# Nanobody variants against a rhodanese domain-containing protein

Target, a rhodanese domain-containing protein from Burkholderiales: MSTEQILSTASQRAQDGQLPYRGAVTPQEAFHLIQGNAAVKLVDVRTKAERDWVGMVQIPADQHLFVQWNLYPEGKSNPQFLEQLKEVAAPGDVLLFLCRSGVRSKHAAKLATENGYANCFDIVEGFEGNKDAAGHRKTVEGWCKAGLPWVGA

Starting nanobody, numbered sequentially along the chain: QVQLVESGGGMVQPGGSLRLSCAASGFTFSIYPMSWVRRAPGKGPEWVSTILPSPNYASYADSVKGRFTISRDNAKNTLYLQMNSLKPEDTALYYCATWEITEKGTSTHWGQGTQVTVSS

Backbone model:
């Protein structure tokens, strides 16, 4: 699949879902964009605890940003989210937001778009994805299920 | 090659209105977000507004919210900015902008800008 095809499909998902950001990509599409273009950054918006104890994607360090959407352990929204994002990302960067299962990343993409980041995408399904019928993650959807590079903790 | 050409600027009194246009070519306009950015004398670029390609979701800087309206016509490859209730602090060179994403990289594209001057 080509970059143009990915961008067109991502835009169609935004149209179909009335998303308040440029588009939505699958984990496979996100990885393709990251490999092809150094200006594409993955923004992991999970908590530090999740990164430390669950694991993380394995991509080039200069394309791997970390800005918590919620604070741990209290679970409150991070009031410094935008300030911290601005420290690591430029307005022209392509930002692909990742969380556990695709909920927080939608909120982060919306907020960044509202603040001048024109190329924000949600990575649908997230890192681990939703639980299956037996309560297991990484079995039905997500970055890990897609077989993309990642490390455990 | 990507080309962006802004027009519609001019001199206007405070409280007045102007409508800016940006003619775009050389890329698939219908799938790219478009932005307006302005540069006041002696200042760096300031983001004004972005409109997504579909469903035409729009966002605005706090300083212009409620006064400016961004819109686009994908069939005509044209971006617009309706500016109402203009203030002296809106005086700037206004650019339309996009970030082209290709297999080989990302490039920022700007037009040459159109001057908006708001003065008594």
């Amino acid at each position: 699949m080509s970059t143009e095809q990915i961008l067109s499909t991502a835009s169609q998902r935004a149209q179909d879902g009335q998303l308040p950001y440029r588009g939505a990509v699958t984990p496979q599409e996100a990885f393709h964009l990251i490999q092809g273009n150094a200006a594409v950054k993955l923004v992991d918006v999970r908590t530090k605890a999740e990164r430390d104890w669950v694991g993380m994607v394995q991509i080039p360090a200069d394309q791997h940003l970390f800005v918590q959407w919620n604070l741990y352990p209290e679970g409150k929204s991070n009031p410094q989210f935008l300030e911290q994002l601005k420290e690591v990302a430029a307005p022209g960067d392509v930002l692909l937001f990742l969380c556990r299962s695709g909920v927080r990343s939608k909120h982060a993409a919306k907020l960044a778009t509202e603040n001048g980041y024109a190329n924000c995408f949600d990575i649908v399904e997230g890192f681990e994805g939703n639980k299956d019928a037996a309560g297991h993650r990484k079995t039905v959807e997500g970055w890990c299920k897609a077989g993309l590079p990642w490390v455990g903790a | 090659q990507v080309q962006l050409v802004e027009s519609g600027g001019g001199m206007v009194q405070p409280g007045g209105s102007l409508r800016l246009s940006c003619a775009a070519s050389g890329f698939t306009f219908s799938i790219y977000p478009m932005s307006w950015v302005r540069r006041a004398p002696g200042k760096g670029p300031e983001w004004v507004s972005t409109i997504l390609p579909s469903p035409n979701y729009a966002s605005y800087a706090d300083s212009v919210k409620g006064r400016f309206t961004i819109s686009r016509d994908n069939a005509k490859n044209t971006l617009y900015l309706q500016m109402n209730s203009l203030k002296p602090e809106d005086t700037a060179l206004y650019y339309c902008a996009t970030w082209e994403i290709t297999e080989k990289g990302t490039s920022t594209h700007w037009g040459q800008g159109t001057q908006v001057t708001v003065s008594s």

All structures and binding effects described here are predicted by computation, and none is measured.

## 1. Positions 35, 54 and 101

The first candidate changes S to R at position 35, S to A at position 54 and I to F at position 101. Predicted affinity decreases. In CDR3, the bulkier F101 reaches beyond target L7 and V94 to T3, L33, N37 and V40. Meanwhile, A54 loses target Q15, and binder W47 and T50 lose contacts around target N115, G116 and A118. R35 finds no steady partner. The starting sequence remains the working design.

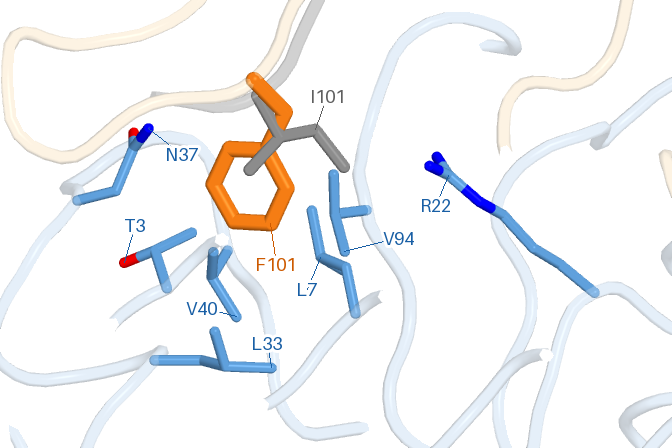
I to F at position 101, with the old side chain gray, the new one orange and target residues, including L7 and V94, blue. Only one of the repeated predictions is pictured each time, with dashes for its possible hydrogen bonds; the text follows the consensus of the predictions, so the two can differ.

## 2. Position 32

Y to I at position 32, in CDR1, is predicted to be harmless. The tyrosine rests against target R22, whereas isoleucine only grazes it, and binder I31 loses its backbone hydrogen bond there. The ring appears dispensable, but with nothing gained, the mutation is not kept.

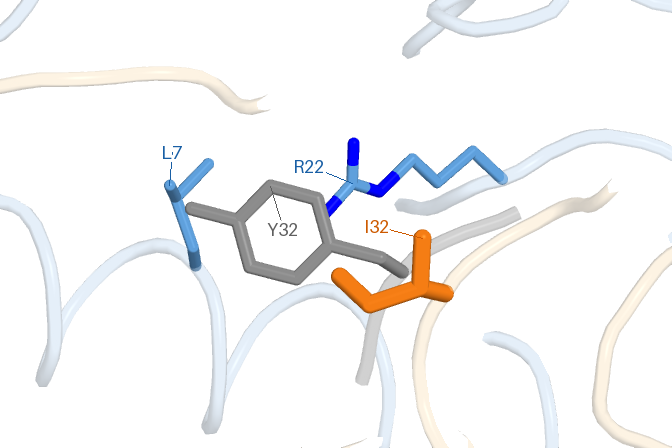
Y to I at position 32, beside target L7 and R22.

## 3. Positions 57, 101 and 102

With Y to V at position 57, I to K at position 101 and T to Y at position 102, the modelled interface deteriorates sharply. The candidate cannot be placed reliably, so its contacts are unknown. Plausibly, lysine's charge suits hydrophobic target L7 and V94 poorly, though the other mutations may contribute.

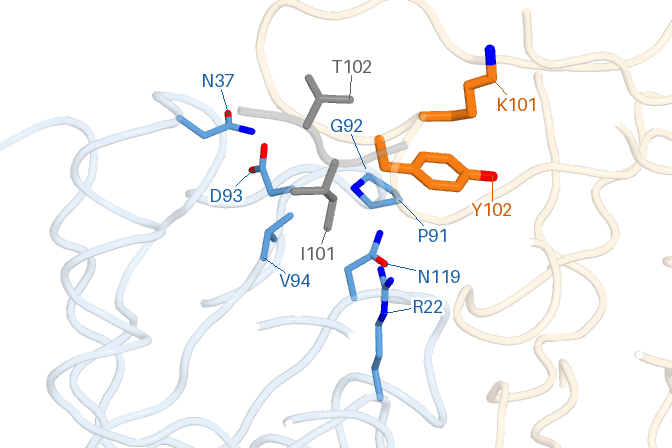
I to K at position 101 and T to Y at position 102, overlaid on the working design's pose near target N37 and V94.

## 4. Position 101

On its own, I to L at position 101 is expected to hurt. Leucine retains target L7 and V94 and adds T3, N37 and V40, but binder E103 loses part of its hold on target T3. These side chains are similarly hydrophobic isomers, so isoleucine's branching near the backbone probably fits better. A wider reach need not mean a better fit.

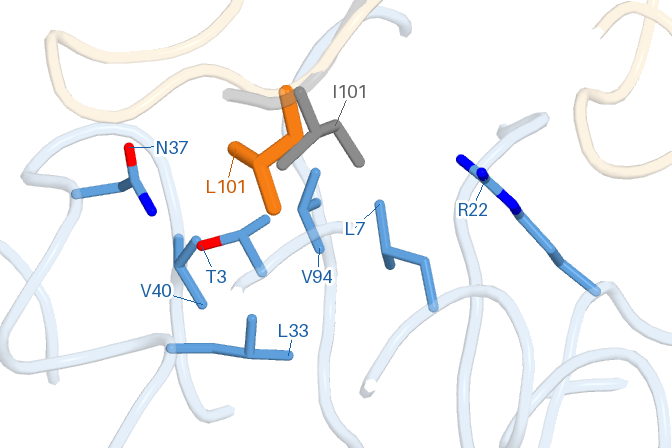
I to L at position 101, among target T3, L7, V40 and V94.

## 5. Position 105

Changing G to T at position 105 increases predicted affinity. This CDR3 residue keeps its backbone hydrogen bond to target N37. Elsewhere, binder E103 gains a hydrogen bond to target H32 and binder Y57 meets target Q18, while binder T50 leaves target A118. Threonine is less flexible than glycine and may steady the loop. This becomes the working design.

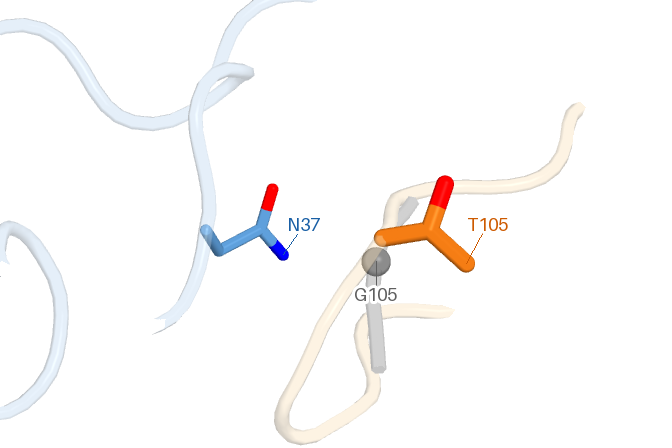
G to T at position 105, next to target N37.

## 6. Position 33

P to E at position 33 is predicted to be very harmful. The CDR1 proline sits against target R22 and A118, and the glutamate variant has no dependable placement. A nearby arginine evidently does not guarantee a useful salt bridge; proline's compact, rigid ring may matter more.

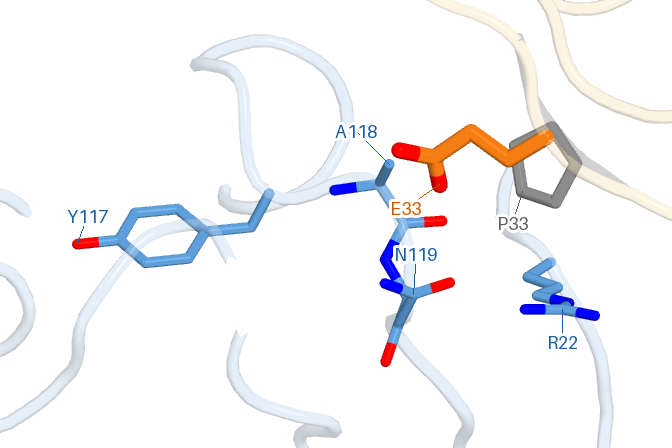
P to E at position 33, overlaid on the working design's pose near target R22 and A118.

## 7. Positions 57 and 99

Pairing Y to F at position 57 with W to Q at position 99 leaves predicted affinity about level. F57 still lies along target Q18, L19 and P20 but loses the hydrogen bond to Q18's backbone. Q99 keeps target G92 and trades contact with A118 for a hydrogen bond to N119. The trade may compensate, or these contacts may matter little. Neither mutation is kept.

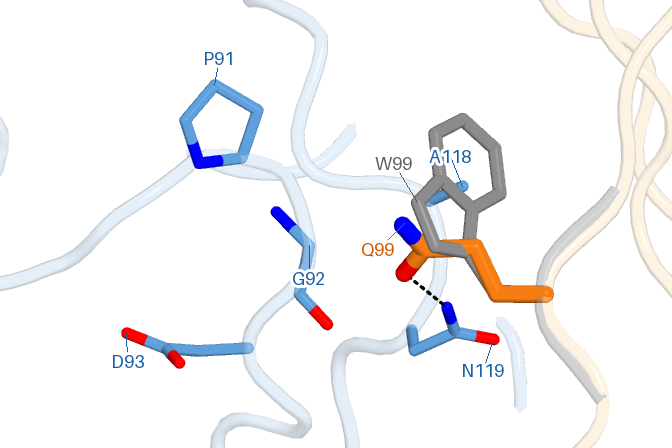
W to Q at position 99, near target G92, A118 and N119.

## 8. Positions 31, 99 and 103

This candidate combines I to T at position 31, W to T at position 99 and E to H at position 103. The set is predicted to be harmless. Each new residue makes only glancing contact, giving up position 31's hydrogen bond to target R22 and position 103's to target T3 and H32. Binder T50 and T106 gain some packing, but the contacts do not readily explain this tolerance. The working design stands.

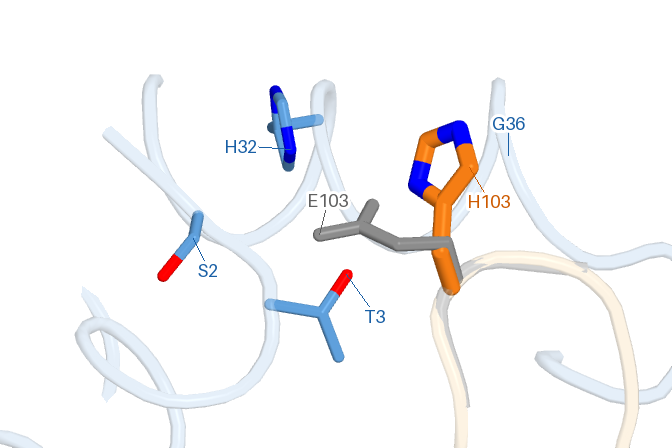
E to H at position 103, near target T3 and H32.

## 9. Positions 54, 57 and 101

S to N at position 54, Y to F at position 57 and I to L at position 101 together decrease predicted affinity. N54 forms a hydrogen bond to target Q18 as F57 loses one. L101 spreads to other neighbours but leaves target V94, and binder E103 releases target H32. Leucine is the leading suspect, given its result alone in candidate 4.

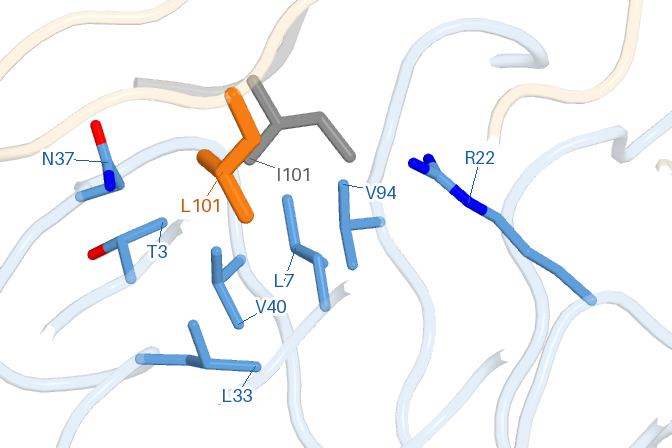
I to L at position 101, with target L7, N37, V40 and V94.

## 10. Positions 54 and 106

After S to N at position 54 and T to S at position 106, the modelled interface is essentially as good as before. N54 loosens contact with target Q15, while S106, like threonine, skims the surface around target N37 and A39. These small polar substitutions seem tolerated, but are not carried forward.

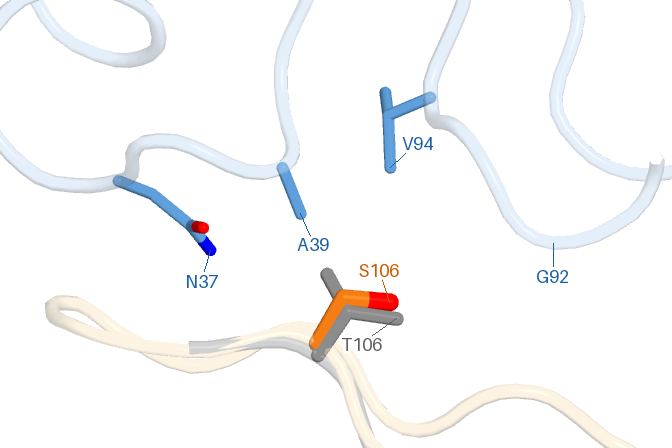
T to S at position 106, near target N37, A39 and V94.

## 11. Positions 52 and 100

With L to N at position 52 and E to I at position 100, the modelled interface improves. In CDR2, leucine's packing against target P20, Y21 and T113 gives way to a hydrogen bond to Y21's backbone, a natural role for asparagine's amide. Binder N56 also bonds to the backbone of target A14, while binder Y57 leaves target Q18 and L19. Position 100 has no lasting contact in either form but could act indirectly. Both mutations enter the working design.

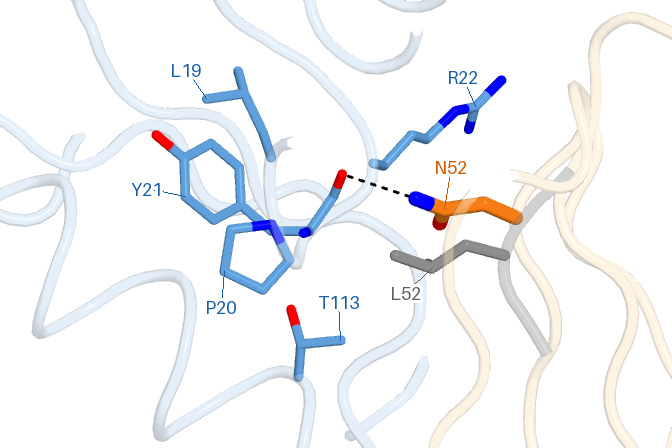
L to N at position 52, beside target P20, Y21 and T113.

## 12. Positions 31 and 56

I to E at position 31, together with N to Y at position 56, is expected to hurt. E31 keeps the backbone bond to target R22 but loses contact with target E4, perhaps because like charges repel. Tyrosine replaces neither asparagine's hydrogen bonds to the target backbone at A14 and L19 nor its contact with Q15. Either mutation could be responsible.

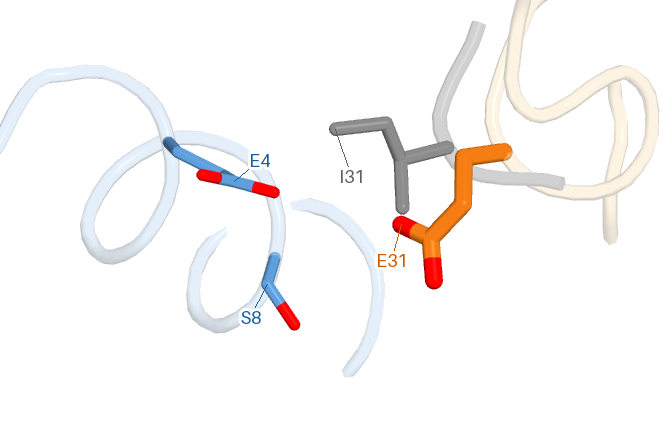
I to E at position 31, near target E4 and S8.

## 13. Positions 52, 55 and 106

Here the mutations are N to L at position 52, P to G at position 55 and T to A at position 106. Predicted affinity decreases. Leucine contacts target Y21 and R22, but its side chain cannot hydrogen-bond. Binder S54 and N56 also lose bonds to target Q15 and A14, respectively. Positions 55 and 106 make little or no contact, although glycine may loosen CDR2.

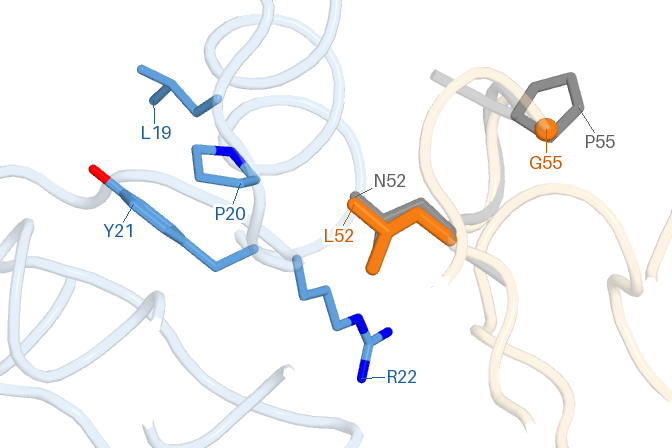
N to L at position 52 and P to G at position 55, near target P20, Y21 and R22.

## 14. Positions 52, 103 and 104

Combining N to W at position 52, E to T at position 103 and K to D at position 104 greatly decreases predicted affinity. W52 abandons target Y21 for R22, T113 and A118, and binder N56 loses target A14 and Q15, suggesting that the large ring displaces CDR2. T103 retains only a hydrogen bond to target T3, while D104 reverses a charge at the rim. Their separate effects are unresolved.

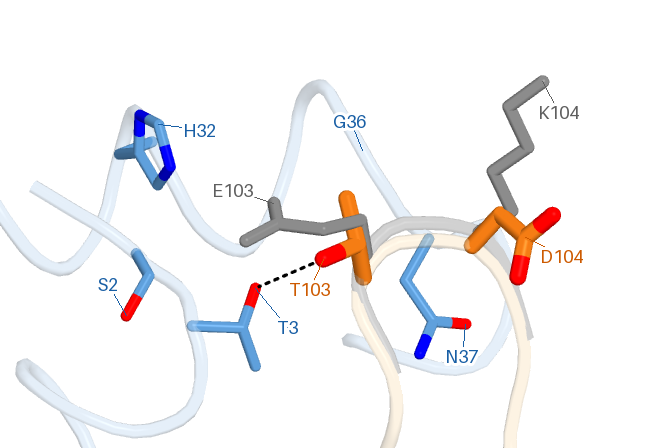
E to T at position 103 and K to D at position 104, near target T3, H32 and N37.

## 15. Position 57

Y to L at position 57 is predicted to be harmful. Leucine keeps target P20 but loses T113 and the hydrogen bond to E114, and neighbouring binder N56 loses its hold on target A14, Q15 and L19. Since phenylalanine is tolerated in candidate 7, an aromatic ring here may help seat CDR2.

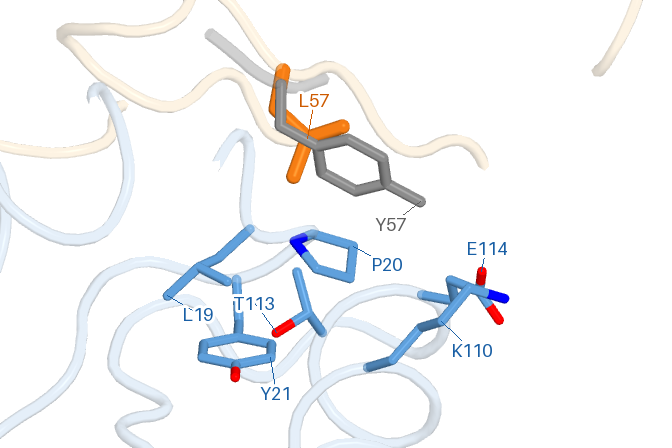
Y to L at position 57, with target P20, T113 and E114.

## 16. Positions 31, 99 and 106

I to L at position 31, W to T at position 99 and T to A at position 106 are jointly expected to help. L31 keeps the backbone bond to target R22 and extends along the target helix from E4 to L7 and S8. T99 gives up tryptophan's packing against target G92 and A118, and position 106 stays peripheral. Leucine's fit is a plausible cause, though it is not tested alone. All three mutations join the working design.

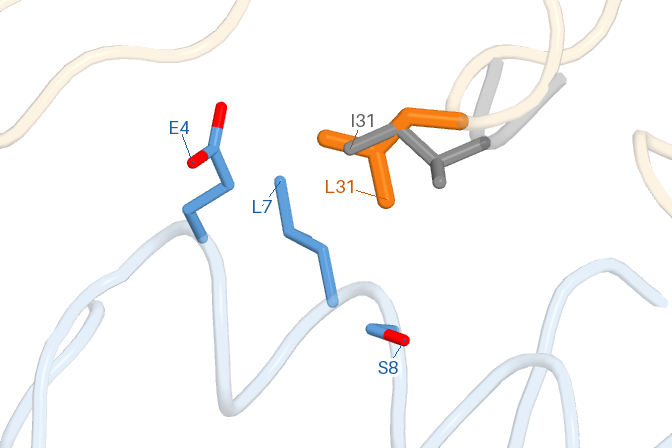
I to L at position 31, along target E4, L7 and S8.

## 17. Positions 56 and 106

With N to L at position 56 and A to Q at position 106, the modelled interface deteriorates. L56 still meets target Q15 but loses the hydrogen bonds to A14 and L19. Q106 settles against target A39, while binder Y57 and E103 lose their bonds to target E114 and H32, respectively. As in candidate 12, the missing amide at position 56 is a likely cost.

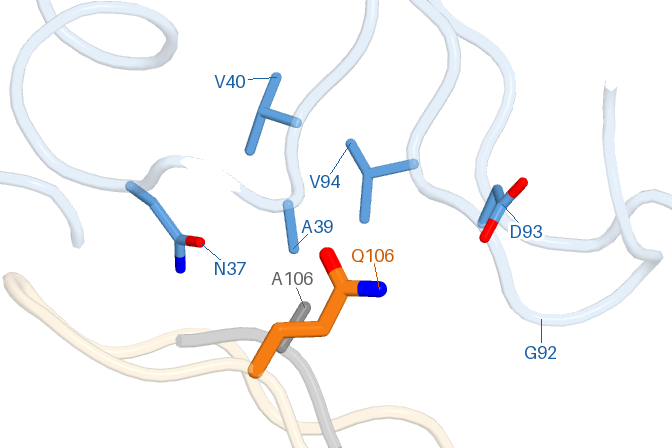
A to Q at position 106, near target N37, A39 and V94.

## The final design and what the target favors

Candidate 16 is the best overall, with predicted binding far better than the start's and a confidently modelled interface. It carries forward binder L31, N52, T99, I100, T105 and A106.

Final sequence: QVQLVESGGGMVQPGGSLRLSCAASGFTFSLYPMSWVRRAPGKGPEWVSTINPSPNYASYADSVKGRFTISRDNAKNTLYLQMNSLKPEDTALYYCATTIITEKTASTHWGQGTQVTVSS

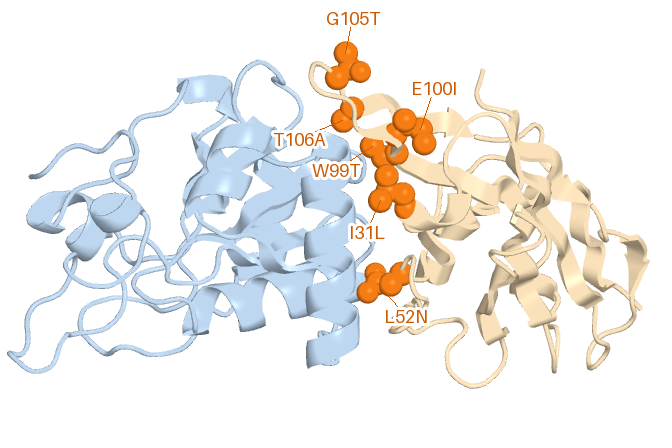
The final complex, with the target pale blue, the binder pale orange and side chains that differ from the start as orange spheres.

In CDR2, the predictions favor small polar side chains that pair with the target backbone: N52 with target Y21, and N56 with target A14 and L19. They also favor an aromatic residue at position 57 against target P20. Binder W47, T50 and S59 contact the region from target T113 to A118, but are never varied.

In CDR1, the preferred residues are leucine at position 31 along the target helix and proline at 33 against target R22 and A118. In CDR3, they are isoleucine at 101 against target L7 and V94, and threonine over glycine at 105. Position 99 does not appear to need a large ring, and 106 tolerates small side chains.

The predictions argue against glutamate at position 33 and leucine at 57 or 101. Less certainly, because these mutations come in combinations, they disfavor charge or an aromatic ring at 101 and hydrophobic or bulky replacements for the asparagines at 52 and 56.